The starting design was a 90-residue minibinder that sat against a patch of helices and an adjoining loop on its target, the C4-dicarboxylate transport transcriptional regulatory protein DctD from Burkholderiaceae. Every structure and binding outcome described here was computed, and none came from measurement.

Target sequence: MPNLIVIIEDDAGLRRAVERLLSVAGFVARSFGSAEEPGAVESASAADCLILDMQLPGLSGFAFYETLGAPRPPVVFTTAFDSAATREAVERAGPHAALIKPFLGMALLDAVRNATRGPP

Starting binder sequence: MSKLIEELKNINLKEMKDYKEYAEKFKEVYEIFKSEEYSKEELEEILELVKKHTLYIMAHHKPDKDSKSSEKLDDILRAIFDTLEEEINQ

Modelled complex:
Amino acid sequence: MPNLIVIIEDDAGLRRAVERLLSVAGFVARSFGSAEEPGAVESASAADCLILDMQLPGLSGFAFYETLGAPRPPVVFTTAFDSAATREAVERAGPHAALIKPFLGMALLDAVRNATRGPP
Amino acid sequence: MSKLIEELKNINLKEMKDYKEYAEKFKEVYEIFKSEEYSKEELEEILELVKKHTLYIMAHHKPDKDSKSSEKLDDILRAIFDTLEEEINQ
């Protein structure tokens, strides 16, 4: 069965582009415009990998991830800010990937493939 | 082998510079696709070739940087994929 990737990203153009990229790469993609959108929590809880924008209106990507019950799916965070604080936050998040916008499509695919490969 | 399948196999995306060239190429592909009829087996091969090219394009570009310039390509690809899926599932 193909892996389910859940995306939360408020920019509709980027959201659709990421969804298409993942689909043609062989994933099942489901996307949401906000953490509060109906079905987002349920879909994210069932996902094999999450792609979460750190800068969402309302509940942030970090906050949303923290609301999920353990065990949480692997996550790839995306952010517009390349700062020492951002890099430090990514390192504190543990074995997760972070991508600074703008990112290459291949960088996203590599991050998702690595996250879904995980230890047995 | 169909003319379209040969055309798709001969596309060299590495020689193209930008979304305008991609969009022009896939507009040509769509016009050939509409001008002929295909077996289910041919439709499935066309679908896989178009997916392969789409993956290459999207993997080598930044989706959030060029969203406006990619809109024409996205419209053409959407039309191709929607038509292919519809015809395969008839």

From the binder's third helix, T54, L55 and M58 rested on the target stretch from A17 to A25, while A59 met target M106. The following binder loop, H61 to K65, ran along target K101 to G105 and reached L14. In the binder's fourth helix, D74 formed a salt bridge with target R20. This design served as the current lead until a mutant surpassed it.

Predicted affinity after the replacement of A by W at position 59 stood far below that of the current lead. Binder A59 had nestled against target M106, their backbones joined by a hydrogen bond, whereas the mutant could not be placed reliably. So close an approach probably left no room for an indole ring.

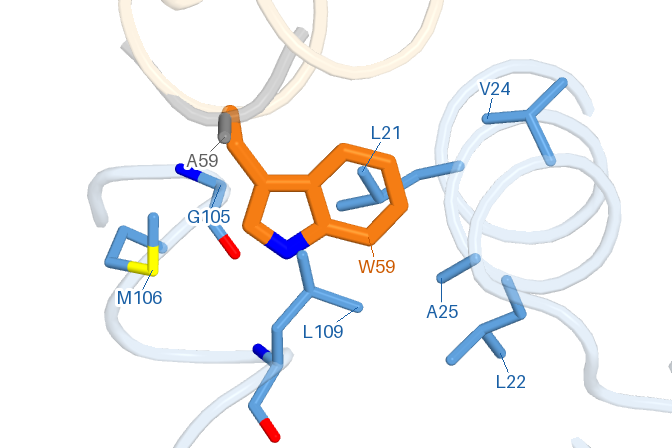
A to W at position 59, overlaid on the earlier pose, with the old side chain gray, the new one orange and target residues, including L21, M106 and L109, blue. Only one of the repeated predictions is pictured each time, with dashes for its possible hydrogen bonds; the description keeps to bonds found in a majority of the models.

With R to Y at position 78 in place, modelled binding was much weaker than for the current lead. Binder R78 had lain near the like charge of target R20, yet removing that apparent repulsion left no dependable pose. The contacts did not explain the loss.

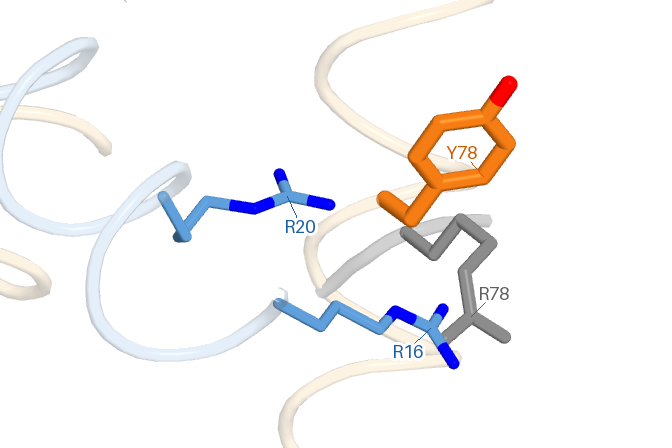
R to Y at position 78, beside target R16 and R20.

Replacing L with Q at position 77 made the binder bind far worse in the prediction. L77, in the fourth helix, had only grazed target R20, but the mutant had no well-defined placement. The leucine may have supported the binder's own helical packing, a role less suited to a polar amide.

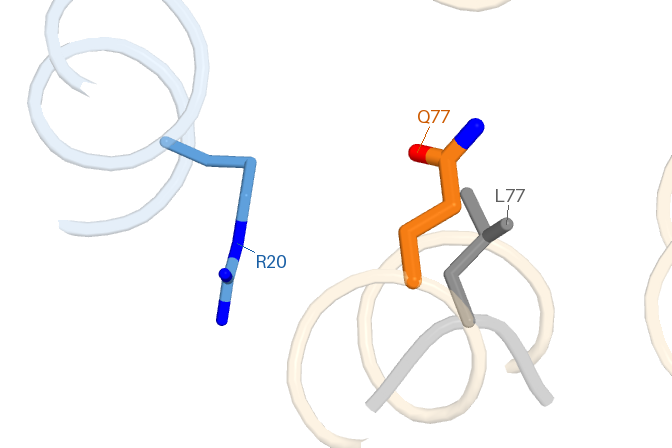
L to Q at position 77, near target R20.

For the mutant with L to I at position 55, computed affinity appeared far lower than that of the current lead. Binder L55 had covered target V24 and A25, and with isoleucine no convincing complex emerged. Since both residues are hydrophobic, the likely difficulty was shape, as isoleucine branches next to the helical backbone.

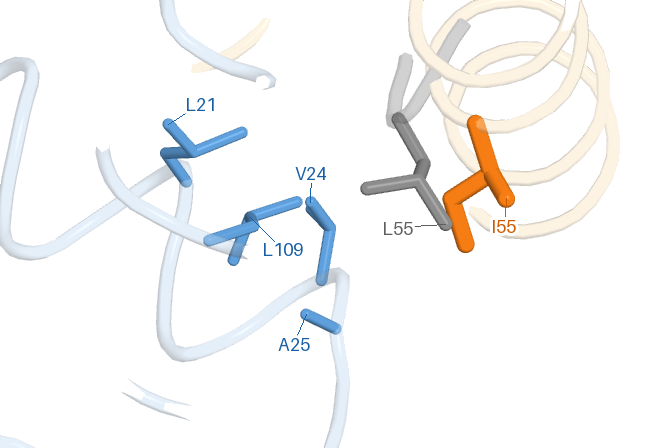
L to I at position 55, facing target L21, V24, A25 and L109.

The replacement of P by K at position 63 seemed to diminish predicted affinity sharply. The binder's proline had lain against target L14 and F103, while the mutant's position on the target was uncertain. A flexible, charged lysine plausibly sacrificed both a nonpolar contact and a restraint on the loop.

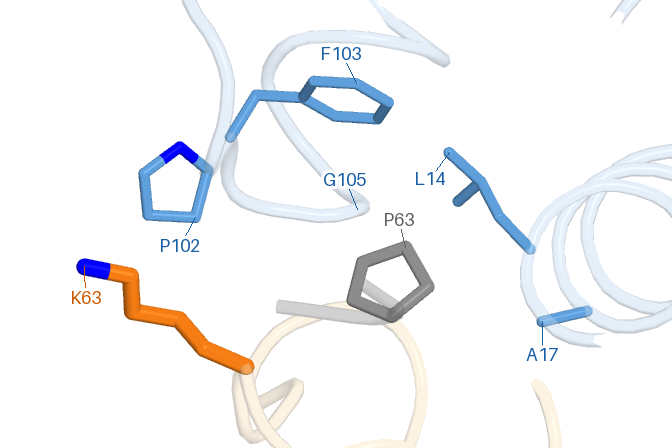
P to K at position 63, overlaid on the earlier pose, with target L14, A17 and F103.

After D to L at position 64, expected affinity stood about level with that of the current lead. Binder D64 had touched target L14, K101 and P102. Leucine kept only L14, and binder P63 lost its hold on target L14 and F103. The added hydrophobicity brought no evident benefit, and the replacement was not kept.

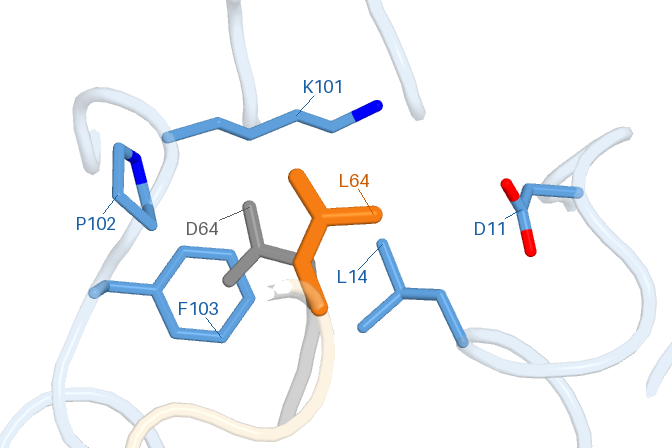
D to L at position 64, among target L14, K101 and P102.

With D to G at position 64, predicted binding was much stronger, and this mutant became the current lead. Glycine gave up the aspartate's contacts and merely brushed target L14 and A17, but binder P63 gained contact with target V18. As leucine had not helped, losing the charge seemed an insufficient explanation. More probably, the small size or backbone freedom of glycine let the neighbouring proline settle better.

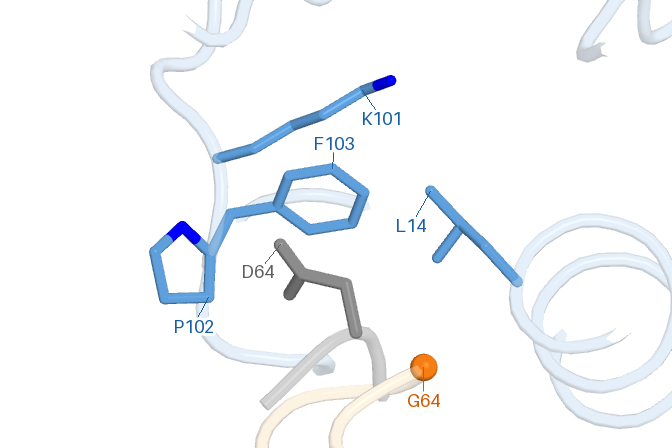
D to G at position 64, with target L14, K101, P102 and F103.

Changing K to V at position 51 made the binder a far poorer partner in the model. Binder K51 had scarcely reached target V24, yet the mutant yielded no trustworthy pose. The contacts offered no explanation, although valine's modest helix propensity may have unsettled the third helix.

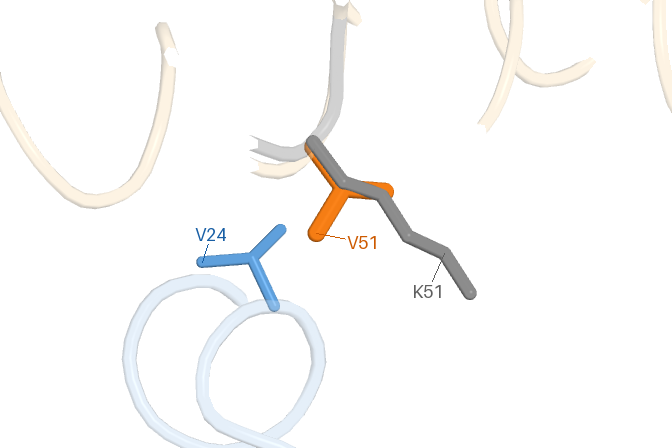
K to V at position 51, overlaid on the earlier pose, near target V24.

The mutant with K to L at position 62 had, by computation, lower affinity than the current lead. Leucine met target P102, F103 and L104 just as lysine had. Nearby, binder P63 exchanged target V18 for G105, and binder K65 parted from target P102, suggesting that the cost lay in how the whole loop was seated.

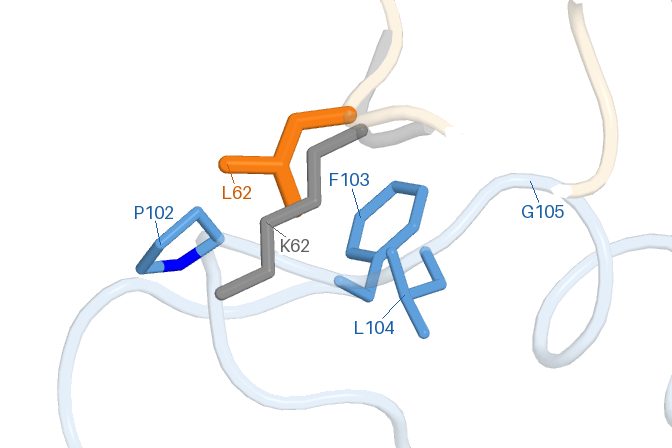
K to L at position 62, along target P102 to G105.

Replacing M with L at position 58 seemed to enhance modelled affinity, and L58 joined G64 in the current lead. Methionine had spanned target A17, R20 and L21. Leucine retained R20 and L21, and binder P63 gained contact with target G105. A less flexible hydrophobic side chain may have filled this site at a smaller cost in ordering.

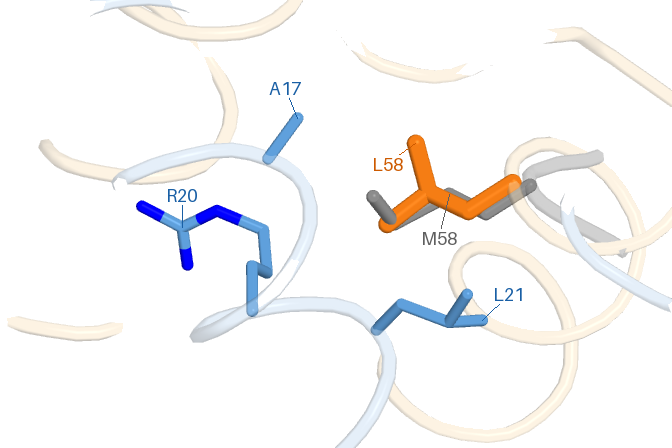
M to L at position 58, against target A17, R20 and L21.

Predicted affinity after L to D at position 58 was roughly level with that of the current lead, so leucine stayed. Aspartate still touched target L21 and traded packing against target R20 for a salt bridge. Arginine offers both a nonpolar stem and a charged tip, and engaging the tip apparently compensated for the lost hydrophobic surface.

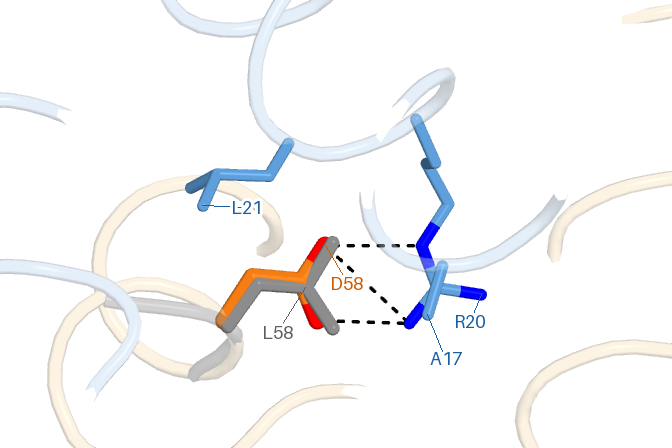
L to D at position 58, with target A17, R20 and L21.

With K to V at position 62 in place, computed binding was stronger, and V62 was carried into the current lead. Whereas lysine had extended across target P102, F103 and L104, valine touched only P102, and binder D74 gained packing against target R16. Leucine had done worse here, so the benefit probably came from valine's compact, branched shape more than from hydrophobicity alone.

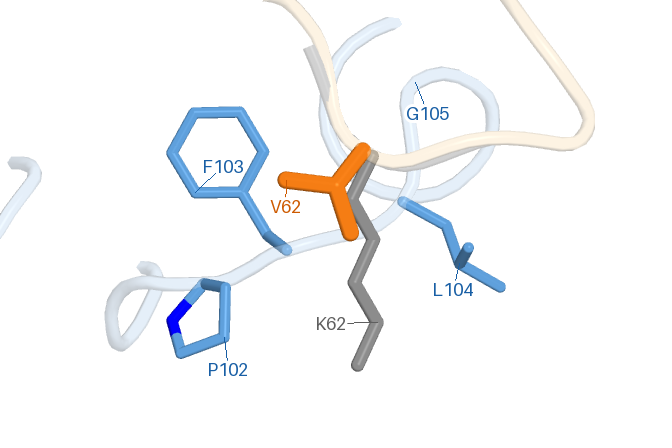
K to V at position 62, beside target P102 to G105.

The replacement of L by A at position 58 was predicted to make the binder bind far worse. Alanine kept target L21 but no longer reached R20. Binder T54 also lost target R20, and binder D74 lost both its packing and its salt bridge with target R16. Position 58 thus appeared to help hold both helices against these arginines.

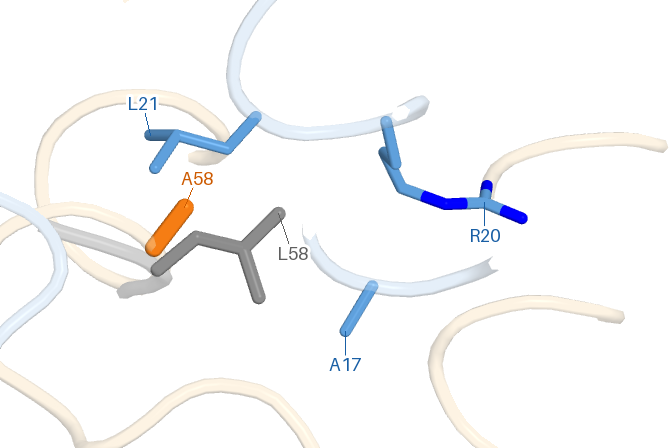
L to A at position 58, facing target A17, R20 and L21.

For L to S at position 55, expected affinity appeared much lower than that of the current lead. Leucine's contact with target V24 and A25 shrank to a glancing touch on V24. Serine was presumably too small and polar to cover this nonpolar patch.

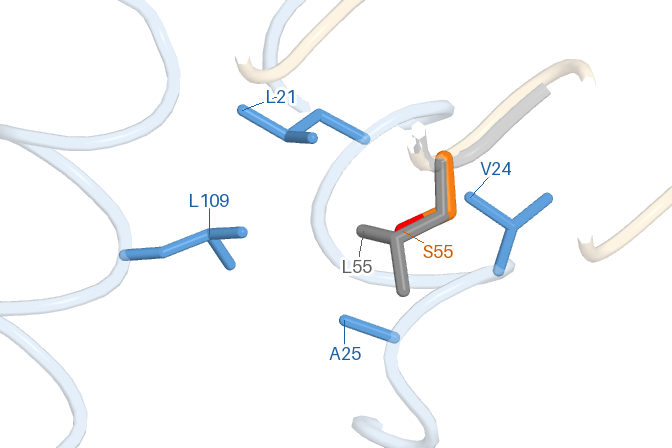
L to S at position 55, with target L21, V24, A25 and L109.

Changing L to S at position 58 seemed to diminish predicted affinity greatly. Like alanine, serine retained target L21 and lost R20. Because aspartate had been tolerated, the likely fault was the failure to engage that arginine, more than polarity itself.

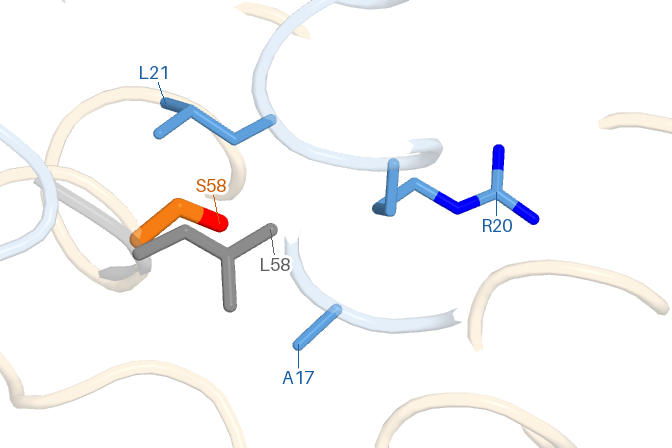
L to S at position 58, near target A17, R20 and L21.

Modelled affinity after H to I at position 61 stood below that of the current lead. Both residues made the same backbone hydrogen bond with target G105, so the contacts did not account for the decline.

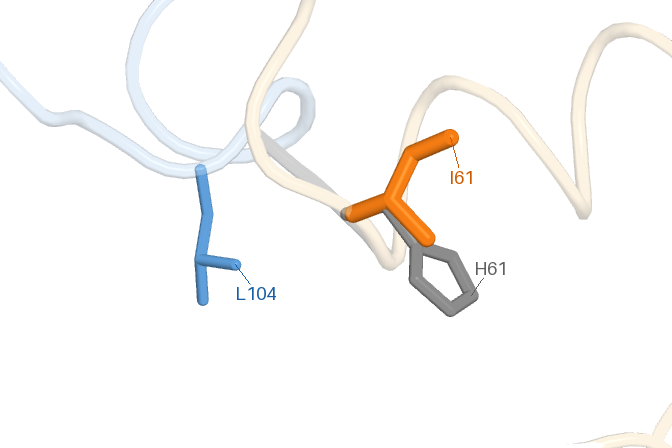
H to I at position 61, beside target L104.

With L to Y at position 55, predicted binding was about the same as for the current lead, which was retained. Tyrosine preserved the contacts with target V24 and A25, reached target L109 and formed a hydrogen bond to target R113. However, binder A59 no longer packed against target M106, and the gains and loss may have cancelled.

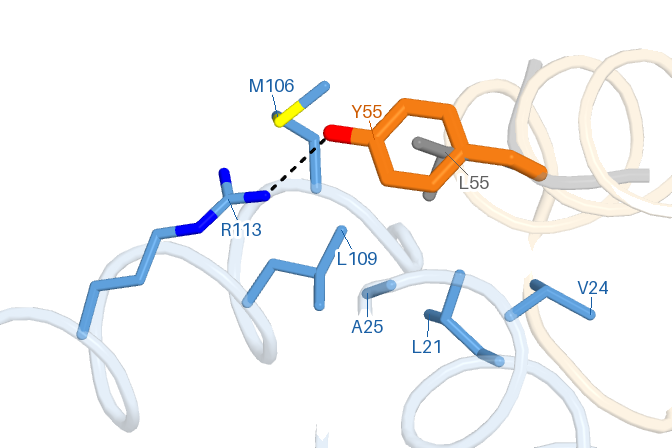
L to Y at position 55, with target V24, A25, M106, L109 and R113.

The best design overall therefore combined D to G at position 64, M to L at position 58 and K to V at position 62. Its interface was modelled with confidence, and its predicted binding was far better than that of the starting design.

Final binder sequence: MSKLIEELKNINLKEMKDYKEYAEKFKEVYEIFKSEEYSKEELEEILELVKKHTLYILAHHVPGKDSKSSEKLDDILRAIFDTLEEEINQ

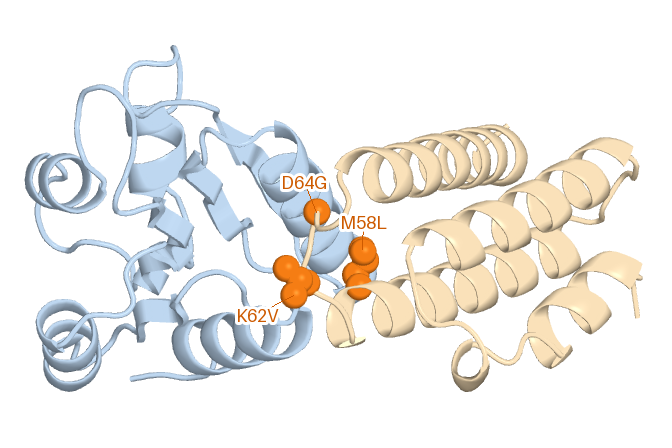
The final complex, with the target pale blue, the binder pale orange and the side chains that differ from the start as orange spheres.

Taken together, the predictions favored a binder that covered the target's nonpolar patch while engaging its arginines. On the third helix, alongside T54, position 55 needed leucine or tyrosine over target V24 and A25, and serine and isoleucine fared badly. Position 58 needed to reach target R20 as well as L21, through leucine's packing or aspartate's charge, which alanine and serine could not do. Position 59 was best left as a small alanine against target M106.

In the binder loop, the models favored H61, a compact valine at 62, proline at 63 against target F103, and glycine at 64. On the fourth helix, D74 paired with target R16 and R20, D75 with R16, and F81 lay against target R20 and V24, although these binder positions were never varied. The replacements to avoid included great bulk at 59, lysine at 63, and those tried at K51, L77 and R78, where slight or seemingly unfavorable contacts were no sign that a residue could safely be changed.